A binder for the PemK-like protein has to grip a site made largely of loops, where charged and polar groups lie among aromatic and aliphatic side chains. Water already satisfies the polar groups, so a binder that covers them must offer replacement partners while also fitting the nonpolar surface.

Target sequence: MGGESLSEIKVNKDEIDIILDNTIQSITNFKKSVYGTGSESSKKVKNYLEWTTLKTEMIKNEDLFTIPDNKAPLIKRSYVHWVHFGFNVGKEFGGHHPAVILKETGDSVFVLPLSSGKIPLDKKGKPYCVDIPFVYDLAAIPRWANVLRIVCVSKMRLDFTSRTGRLQGKYMDAINEAMKKSGIKI

Starting minibinder, 63 residues: SLNEEIIEKLRPILAFLQGIVAAMPEPDNSSEAAREGTKPLSLKQRILNVVHAIEDTIDDLEQ

The two are predicted to dock like this:
């Protein structure tokens, strides 16, 4: 006779299976909720599912995580990496974006996401917004940053399959000034 | 000064590359792969990186 009863083993298995069934049902209902709607709603479900698959693989394999040798020396201040911010709730920032590293903290990095384009008209003049017209080794498009979006993320969220860029010192200085004006110290 | 001499040599190079870039077709930056950083940079984008590096160098030398 083993150390645990068969009912205890079955209850542990049944509990996870019940939670999984509920999770699958909730996701299925989300997909059904966009049936017959426009392409924007379908893109939202697609992006959620793609992120959920990637996040599941990250968690499942986290003990196997390694940083490629050619990328390890580039995980430091002023370097720009593409980041999986994920699919989040409400008005939270998410998606796949380049972000500049502000500070490295062992297994994590503080990053500032970069958005494509110029600062939107309704945010022009805001002390927390910075124009970044150029990033070395990325596509030559204008970008901007909102320092209120600074976030600490695991290095696992860095996308090492994408190009790494670098910010010029003058744009790092502009970011520091915007952080100071916004009361942010890191 | 040495900085002023270097700047004087860099400005014609900058103007030449800017002229080349102006004659090149616009890169397709609307593609998802280009914006996500997985598509190779076009020739125009690579030259624009050099243009910006020269501009940055001149700005640094003037300080």
């Amino acid at each position: 006779m083993g150390g645990e009863s068969l009912s205890e083993i079955k209850v542990n298995k049944d509990e996870i299976d019940i939670i999984l069934d509920n999770t699958i049902q909730s996701i299925t209902n989300f997909k059904k909720s966009v049936y017959g709607t426009g392409s924007e709603s379908s893109k939202k479900v697609k992006n959620y599912l793609e992120w959920t698959t990637l996040k599941t693989e990250m968690i499942k394999n986290e003990d196997l995580f390694t940083i490629p040798d050619n990328k390890a020396p580039l995980i430091k201040r002023s370097y720009v990496h593409w980041v999986h911010f994920g699919f989040n709730v409400g008005k939270e920032f998410g998606g796949h974006h380049p972000a500049v590293i502000l500070k490295e903290t062992g297994d994590s990095v503080f990053v500032l996401p970069l958005s494509s384009g110029k600062i939107p008209l309704d945010k022009k003049g805001k002390p927390y917004c910075v124009d970044i017209p150029f990033v070395y080794d990325l596509a030559a498009i204008p970008r901007w940053a909102n320092v209120l979006r600074i976030v600490c993320v695991s290095k696992m969220r860095l996308d090492f399959t994408s190009r790494t860029g670098r910010l010029q010192g003058k744009y790092m200085d502009a970011i520091n000034e915007a952080m100071k004006k916004s009361g942010i110290k890191i | 000064s040495l900085n002023e001499e270097i700047i004087e040599k860099l400005r014609p190079i900058l103007a030449f590359l800017q002229g080349i870039v102006a004659a090149m077709p616009e890169p397709d930056n609307s593609s998802e792969a280009a914006r996500e950083g997985t598509k190779p940079l076009s020739l125009k984008q690579r030259i624009l990186n050099v243009v910006h590096a020269i501009e940055d160098t001149i700005d640094d030398l003037e300080q």

Every structure and binding outcome here comes from computation, not experiment. Each round mutates the current lead, the best design so far. The first lead is the starting design, which has no reliably predicted position on the target.

## Round 1: position 29

Asn29 to Tyr changes a binder loop residue that has no assignable contacts. The predicted annotation for this mutation is affinity-enhancing, and the variant becomes the current lead.

A defined complex emerges, with Tyr29 resting against target Ala139 and Ile141. The aromatic ring probably covers these nonpolar side chains better than a small amide can.

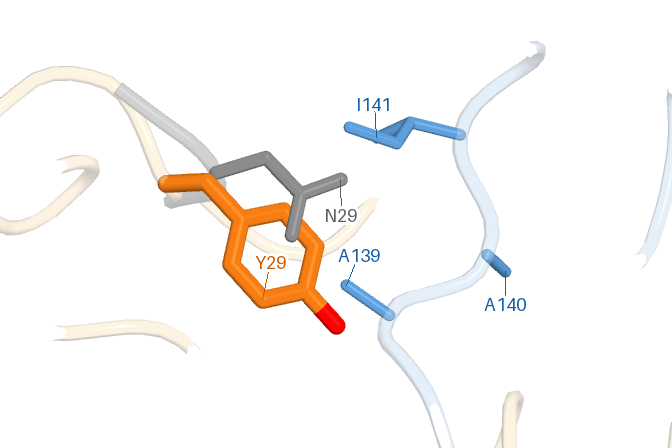
Asn29 to Tyr, with the old side chain in gray, the new one in orange, and target Ala139, Ala140 and Ile141 in blue. Throughout, dashed lines are the polar contacts of just the one model drawn; the text follows the consensus of the predictions, so the two can differ.

## Round 2: positions 48 and 56

Leu48 to Gln and Asp56 to Glu both lie in binder helix 3. Leu48 grazes target Phe134 and Ala140, while Asp56 hydrogen bonds to target Tyr136 and Gln168. With this pair on the binder, predicted binding is sharply down, and the lead is unchanged.

The variant has no dependable placement. Losing a hydrophobic leucine is a plausible cause, but this round cannot separate the two mutations.

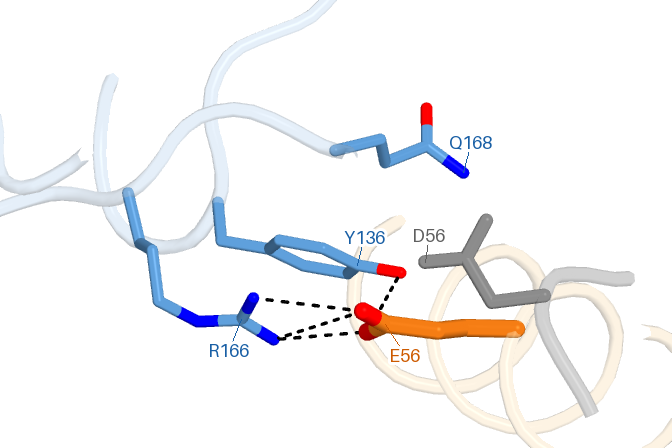
Asp56 to Glu beside target Tyr136, Arg166 and Gln168.

## Round 3: positions 4, 34 and 56

Asp56 to Glu now accompanies Glu4 to Ala in helix 1 and Ala34 to Tyr in helix 2. Of the old residues, only Asp56 consistently touches the target, at Tyr136 and Gln168. As a variant of the current lead, this is a stronger predicted binder, and all three mutations are kept.

Glu56 retains both partners, forms a salt bridge with target Arg166 and hydrogen bonds to the backbone of target Gly169. Tyr34 brushes target Ala139, and Ala4 makes no lasting contact. Glutamate's extra reach may help, although its contribution is not isolated. Its acceptance here points to Gln48 as the problem in round 2.

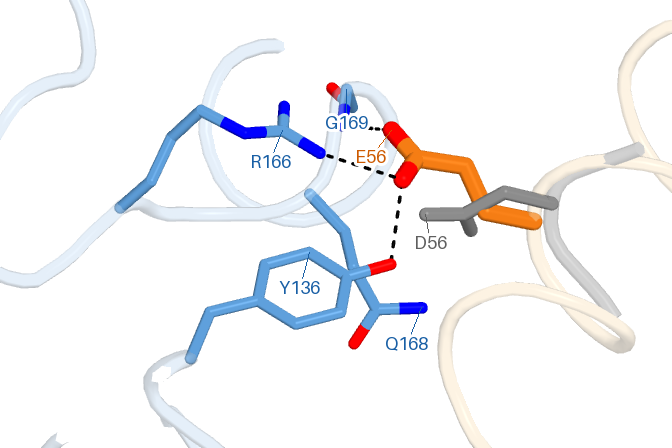
Asp56 to Glu with target Tyr136, Arg166, Gln168 and Gly169.

## Round 4: position 35

Arg35 to Val replaces a helix 2 residue that just reaches target Trp82. The thing to know about this mutation is that it leaves the modelled interaction about the same, so Arg35 stays.

Valine makes no persistent contact, which suggests that arginine's light touch contributes little.

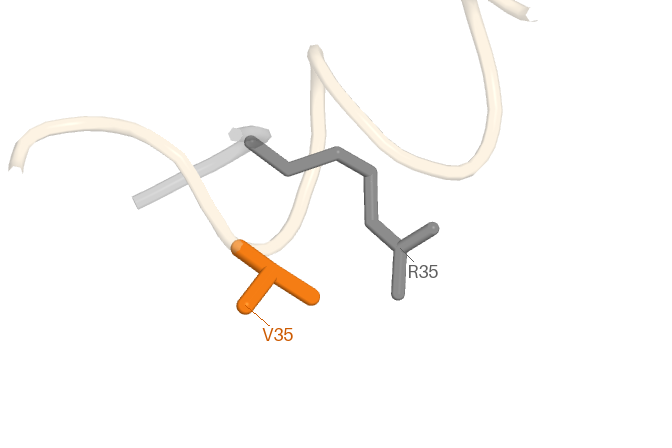
Arg35 to Val, with no target residue near enough to draw.

## Round 5: position 48

Leu48 to Glu alters a helix 3 residue that now packs against target Phe134. It seems that this mutation, placed in the current lead, is highly unfavorable to predicted binding. Leu48 stays.

The complex can no longer be modelled reliably. Both polar replacements tried here accompany this result, so the position probably needs hydrophobic character, either for the interface or for the binder's own fold.

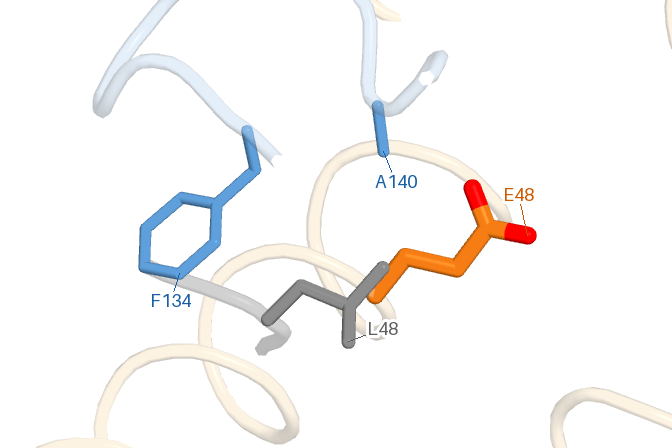
Leu48 to Glu near target Phe134 and Ala140.

## Round 6: position 45

Gln45 to Asp shortens a helix 3 side chain that hydrogen bonds to the backbone of target Leu138. We can call this a winner by a wide margin for predicted binding, and it joins the lead.

Asp45 lies against target Ala140 and hydrogen bonds to its backbone. A short carboxylate is a good acceptor for a backbone NH, which may explain the gain. Meanwhile, binder Asn49 loses a hydrogen bond to target Asp137, and Leu48 loses its packing against target Phe134, hinting that leucine matters for more than that contact.

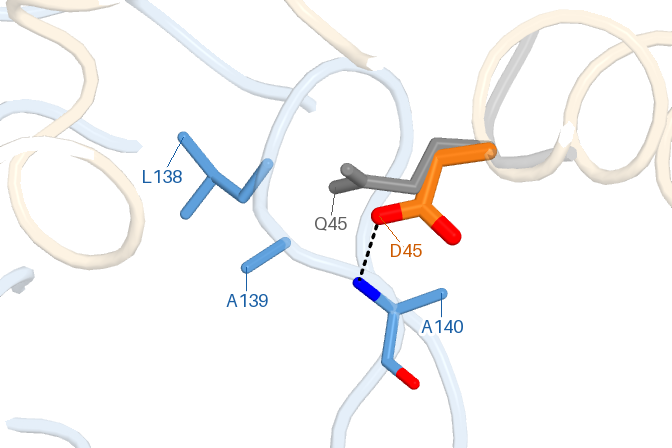
Gln45 to Asp beside target Leu138, Ala139 and Ala140.

## Round 7: positions 39, 41 and 56

The loop mutations Lys39 to Leu and Leu41 to Ile accompany Glu56 to Gln. The Lys39 backbone bonds to target Arg163, and Leu41 touches target Asp137, Leu138 and Arg163. Glu56 engages target Tyr136, Arg166, Gln168 and Gly169. The predicted annotation is strongly affinity-reducing, and none is kept.

Leu39 preserves the backbone bond, but Ile41 loses Leu138. Gln56 packs against target Gln168 and Lys170 without glutamate's salt bridge or hydrogen bonds. Binder His52 and Ala53 also release Tyr136, although Asp45 and Leu48 gain some packing. Disruption of the polar network is a likely cause, but no single mutation can be blamed.

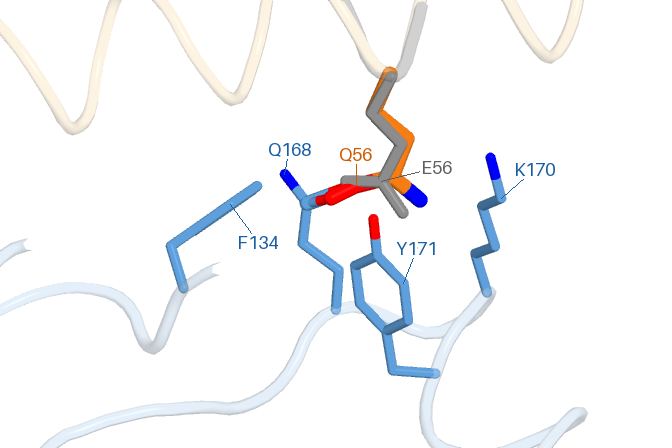
Glu56 to Gln, with the old binder overlaid on the new pose, near target Phe134, Gln168, Lys170 and Tyr171.

## Round 8: position 36

Glu36 to Lys reverses a charge in helix 2. Glu36 lies against target Trp82 and His96, hydrogen bonds to His96, and bonds through its backbone to target Ser162. With lysine on the binder, computed binding is essentially flat, and Glu36 stays.

Lys36 keeps these contacts and adds a bond between its backbone and that of target Arg163. Packing and backbone bonding apparently matter more here than the sign of the charge.

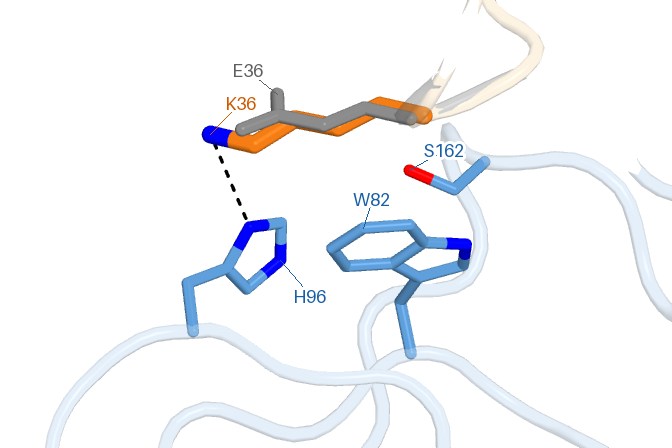
Glu36 to Lys with target Trp82, His96 and Ser162.

## Round 9: positions 29, 34 and 36

Tyr29 to Asn and Tyr34 to Ala restore starting residues, alongside Glu36 to Arg. Tyr29 covers target Ala139, Ala140 and Ile141, Tyr34 meets Ala139, and Glu36 has the contacts just described. This variant of the current lead is a far weaker predicted binder and is set aside.

No trustworthy arrangement remains. Removing both rings plausibly takes away the binder's hold on the nonpolar loop, though Arg36 could also contribute.

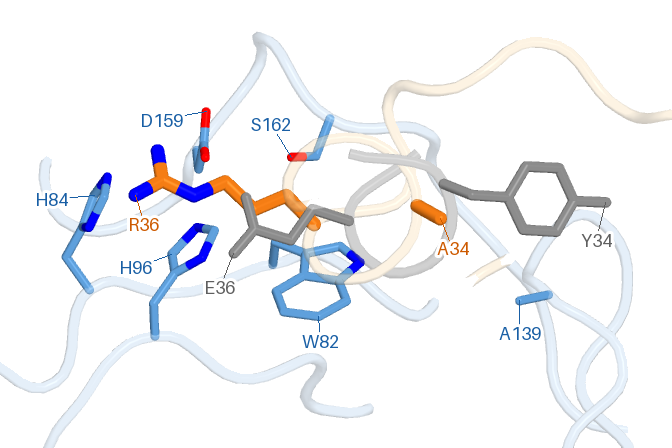
Glu36 to Arg and Tyr34 to Ala, overlaid on the earlier pose, with target Trp82, His84, His96, Ala139, Asp159 and Ser162.

## Round 10: position 36

Glu36 to Arg alone replaces the residue touching target Trp82, His96 and Ser162. The thing to know is that it leaves the predicted interaction roughly unchanged, and the lead keeps Glu36.

Arg36 still meets both rings. It exchanges the His96 and Ser162 hydrogen bonds for a salt bridge with target Asp159 and a backbone bond to target Arg163. This even trade implicates the loss of one or both tyrosines in round 9.

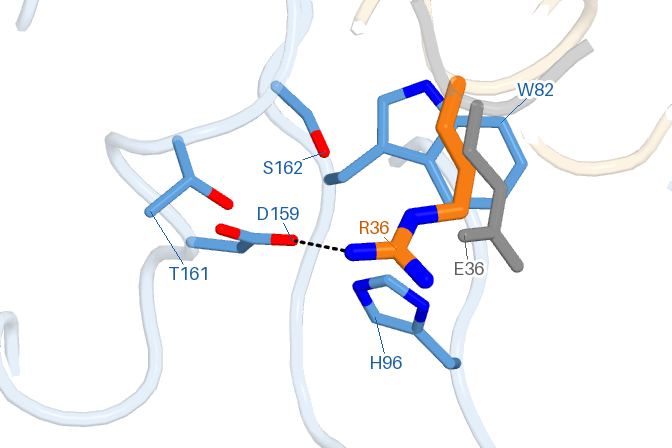
Glu36 to Arg among target Trp82, His96, Asp159, Thr161 and Ser162.

## Round 11: positions 31 and 60

Ser31 to Asp, in a loop, and Asp60 to Asn, in helix 3, change residues without stable target contacts. It seems that the pair is favorable to predicted binding, and both are carried forward.

Neither new residue consistently touches the target, so the contacts do not explain the gain.

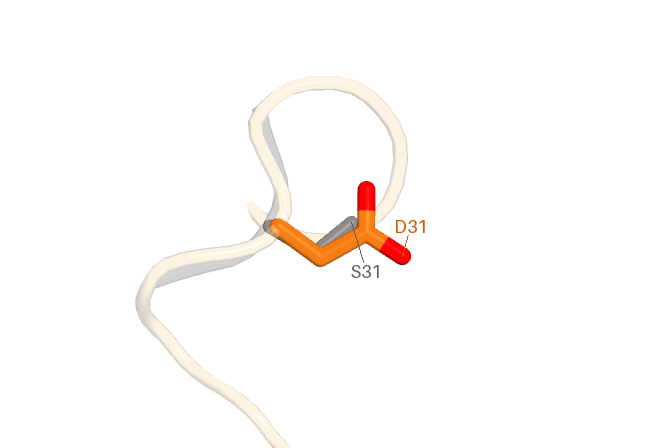
Ser31 to Asp, with no target residue close enough to show.

## Round 12: positions 41, 49 and 56

This round combines Leu41 to Glu, Asn49 to Phe and Glu56 to His. Leu41 rests on target Asp137 and Arg163. Asn49, in helix 3, touches target Tyr136 and bonds to the Asp137 backbone, while Glu56 holds its network around target Arg166. We can call the combination a heavy loser for predicted binding, and the lead stands.

The binder's placement becomes uncertain. Each mutation could contribute: Glu41 brings negative charge near Asp137, Phe49 lacks a hydrogen-bonding side chain, and His56 removes the acidic partner of Arg166.

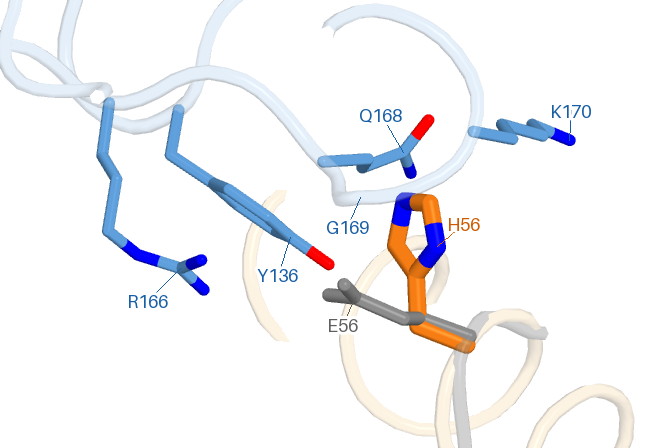
Glu56 to His, overlaid on the earlier pose, with target Tyr136, Arg166, Gln168, Gly169 and Lys170.

## Round 13: positions 36 and 39

Glu36 to Met is paired with Lys39 to His. Glu36 contacts target Trp82, His96 and Ser162, and the Lys39 backbone bonds to target Arg163. The predicted annotation is affinity-reducing, so neither is kept.

Both backbone bonds survive, but Met36 loses the Trp82 packing and the His96 hydrogen bond, and binder Asp45 no longer packs against target Ala140. Position 36 may prefer the polar tip shared by Glu, Lys and Arg, although His39 could also be responsible.

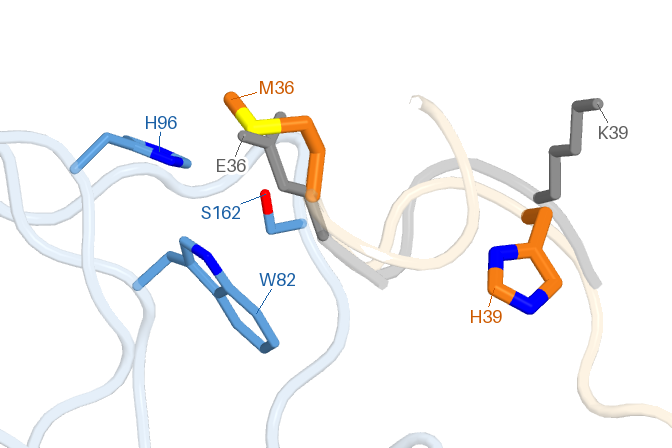
Glu36 to Met and Lys39 to His with target Trp82, His96 and Ser162.

## Round 14: positions 35 and 37

Arg35 to Leu comes with Gly37 to Ser in the adjoining loop. Arg35 skims target Trp82 and Ala139, and Gly37 bonds backbone to backbone with target Arg163. With these on the binder, predicted binding is about level, and the lead is retained.

Ser37 keeps that bond, packs against Trp82 and Arg163, and hydrogen bonds to Trp82. Leu35 makes only glancing contacts, while binder Tyr29 gains a bond to the target Ala140 backbone. The new bonds may merely repay the cost of displacing water.

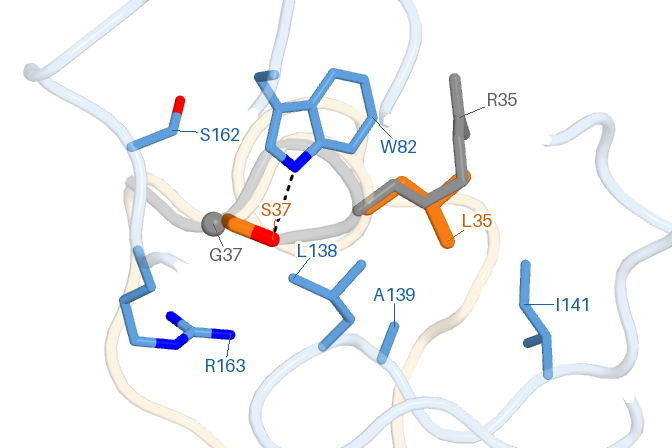
Gly37 to Ser and Arg35 to Leu with target Trp82, Leu138, Ala139, Ile141, Ser162 and Arg163.

## Round 15: positions 34, 41 and 52

The mutations are Tyr34 to Leu, Leu41 to Gly and, in helix 3, His52 to Ile. Tyr34 touches target Ala139, and Leu41 touches target Asp137 and Arg163. His52 lies against target Phe134 and Tyr136, bonding to the latter through its own backbone. As a variant of the current lead, this is a much weaker predicted binder and is not kept.

No dependable complex is found. Losing two rings and a leucine side chain probably strips away packing, and glycine may loosen the loop, but these effects cannot be separated.

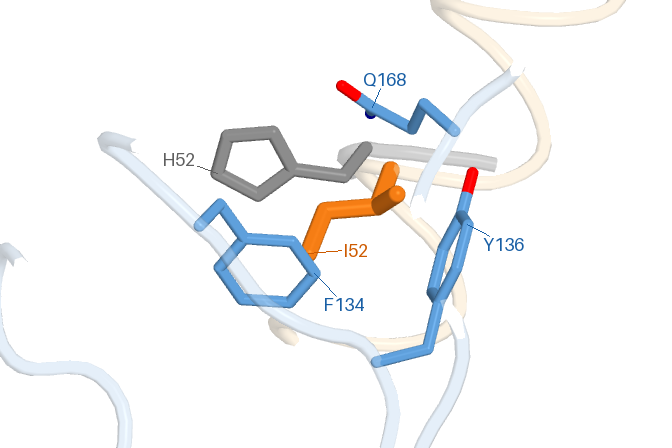
His52 to Ile, overlaid on the earlier pose, with target Phe134, Tyr136 and Gln168.

## What the predictions favor

The best design is the lead from round 11, which has a confidently modelled interface and far better predicted binding than the start. It carries Glu4 to Ala, Asn29 to Tyr, Ser31 to Asp, Ala34 to Tyr, Gln45 to Asp, Asp56 to Glu and Asp60 to Asn.

Final sequence: SLNAEIIEKLRPILAFLQGIVAAMPEPDYSDEAYREGTKPLSLKDRILNVVHAIEETIDNLEQ

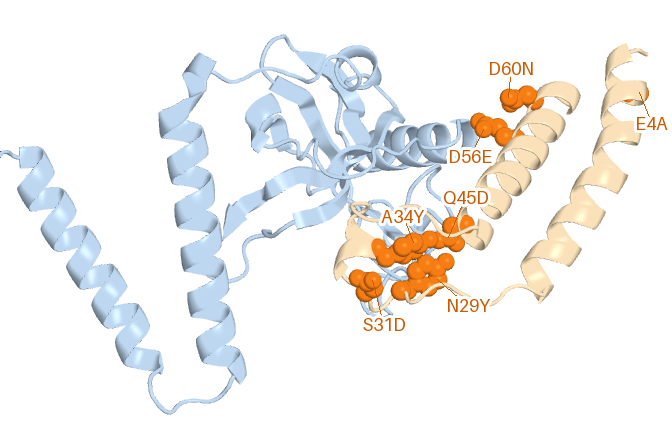
The final complex, with the target in pale blue, the binder in pale orange, and side chains that differ from the start as orange spheres.

The predictions most clearly favor an aromatic ring at binder position 29 and a short carboxylate at 45, both meeting the target loop from Ala139 to Ile141. Each is supported by a single mutation. Combined mutations also suggest keeping glutamate at 56 to reach target Arg166, leucine at 41 against target Asp137 and Arg163, and the Asn49 amide and His52 ring beside target Tyr136.

Binder Tyr34 adds packing at target Ala139, and Asp59 forms an untested salt bridge with target Lys170. Positions 37, 39 and 53 contribute through their backbones. Position 35 is tolerant, and 36 accepts a long side chain of either charge.

The predictions argue against polar residues at 48, against removing the tyrosines at 29 and 34 together, and against combinations that replace Leu41 while giving up the charge at 56 or the ring at 52.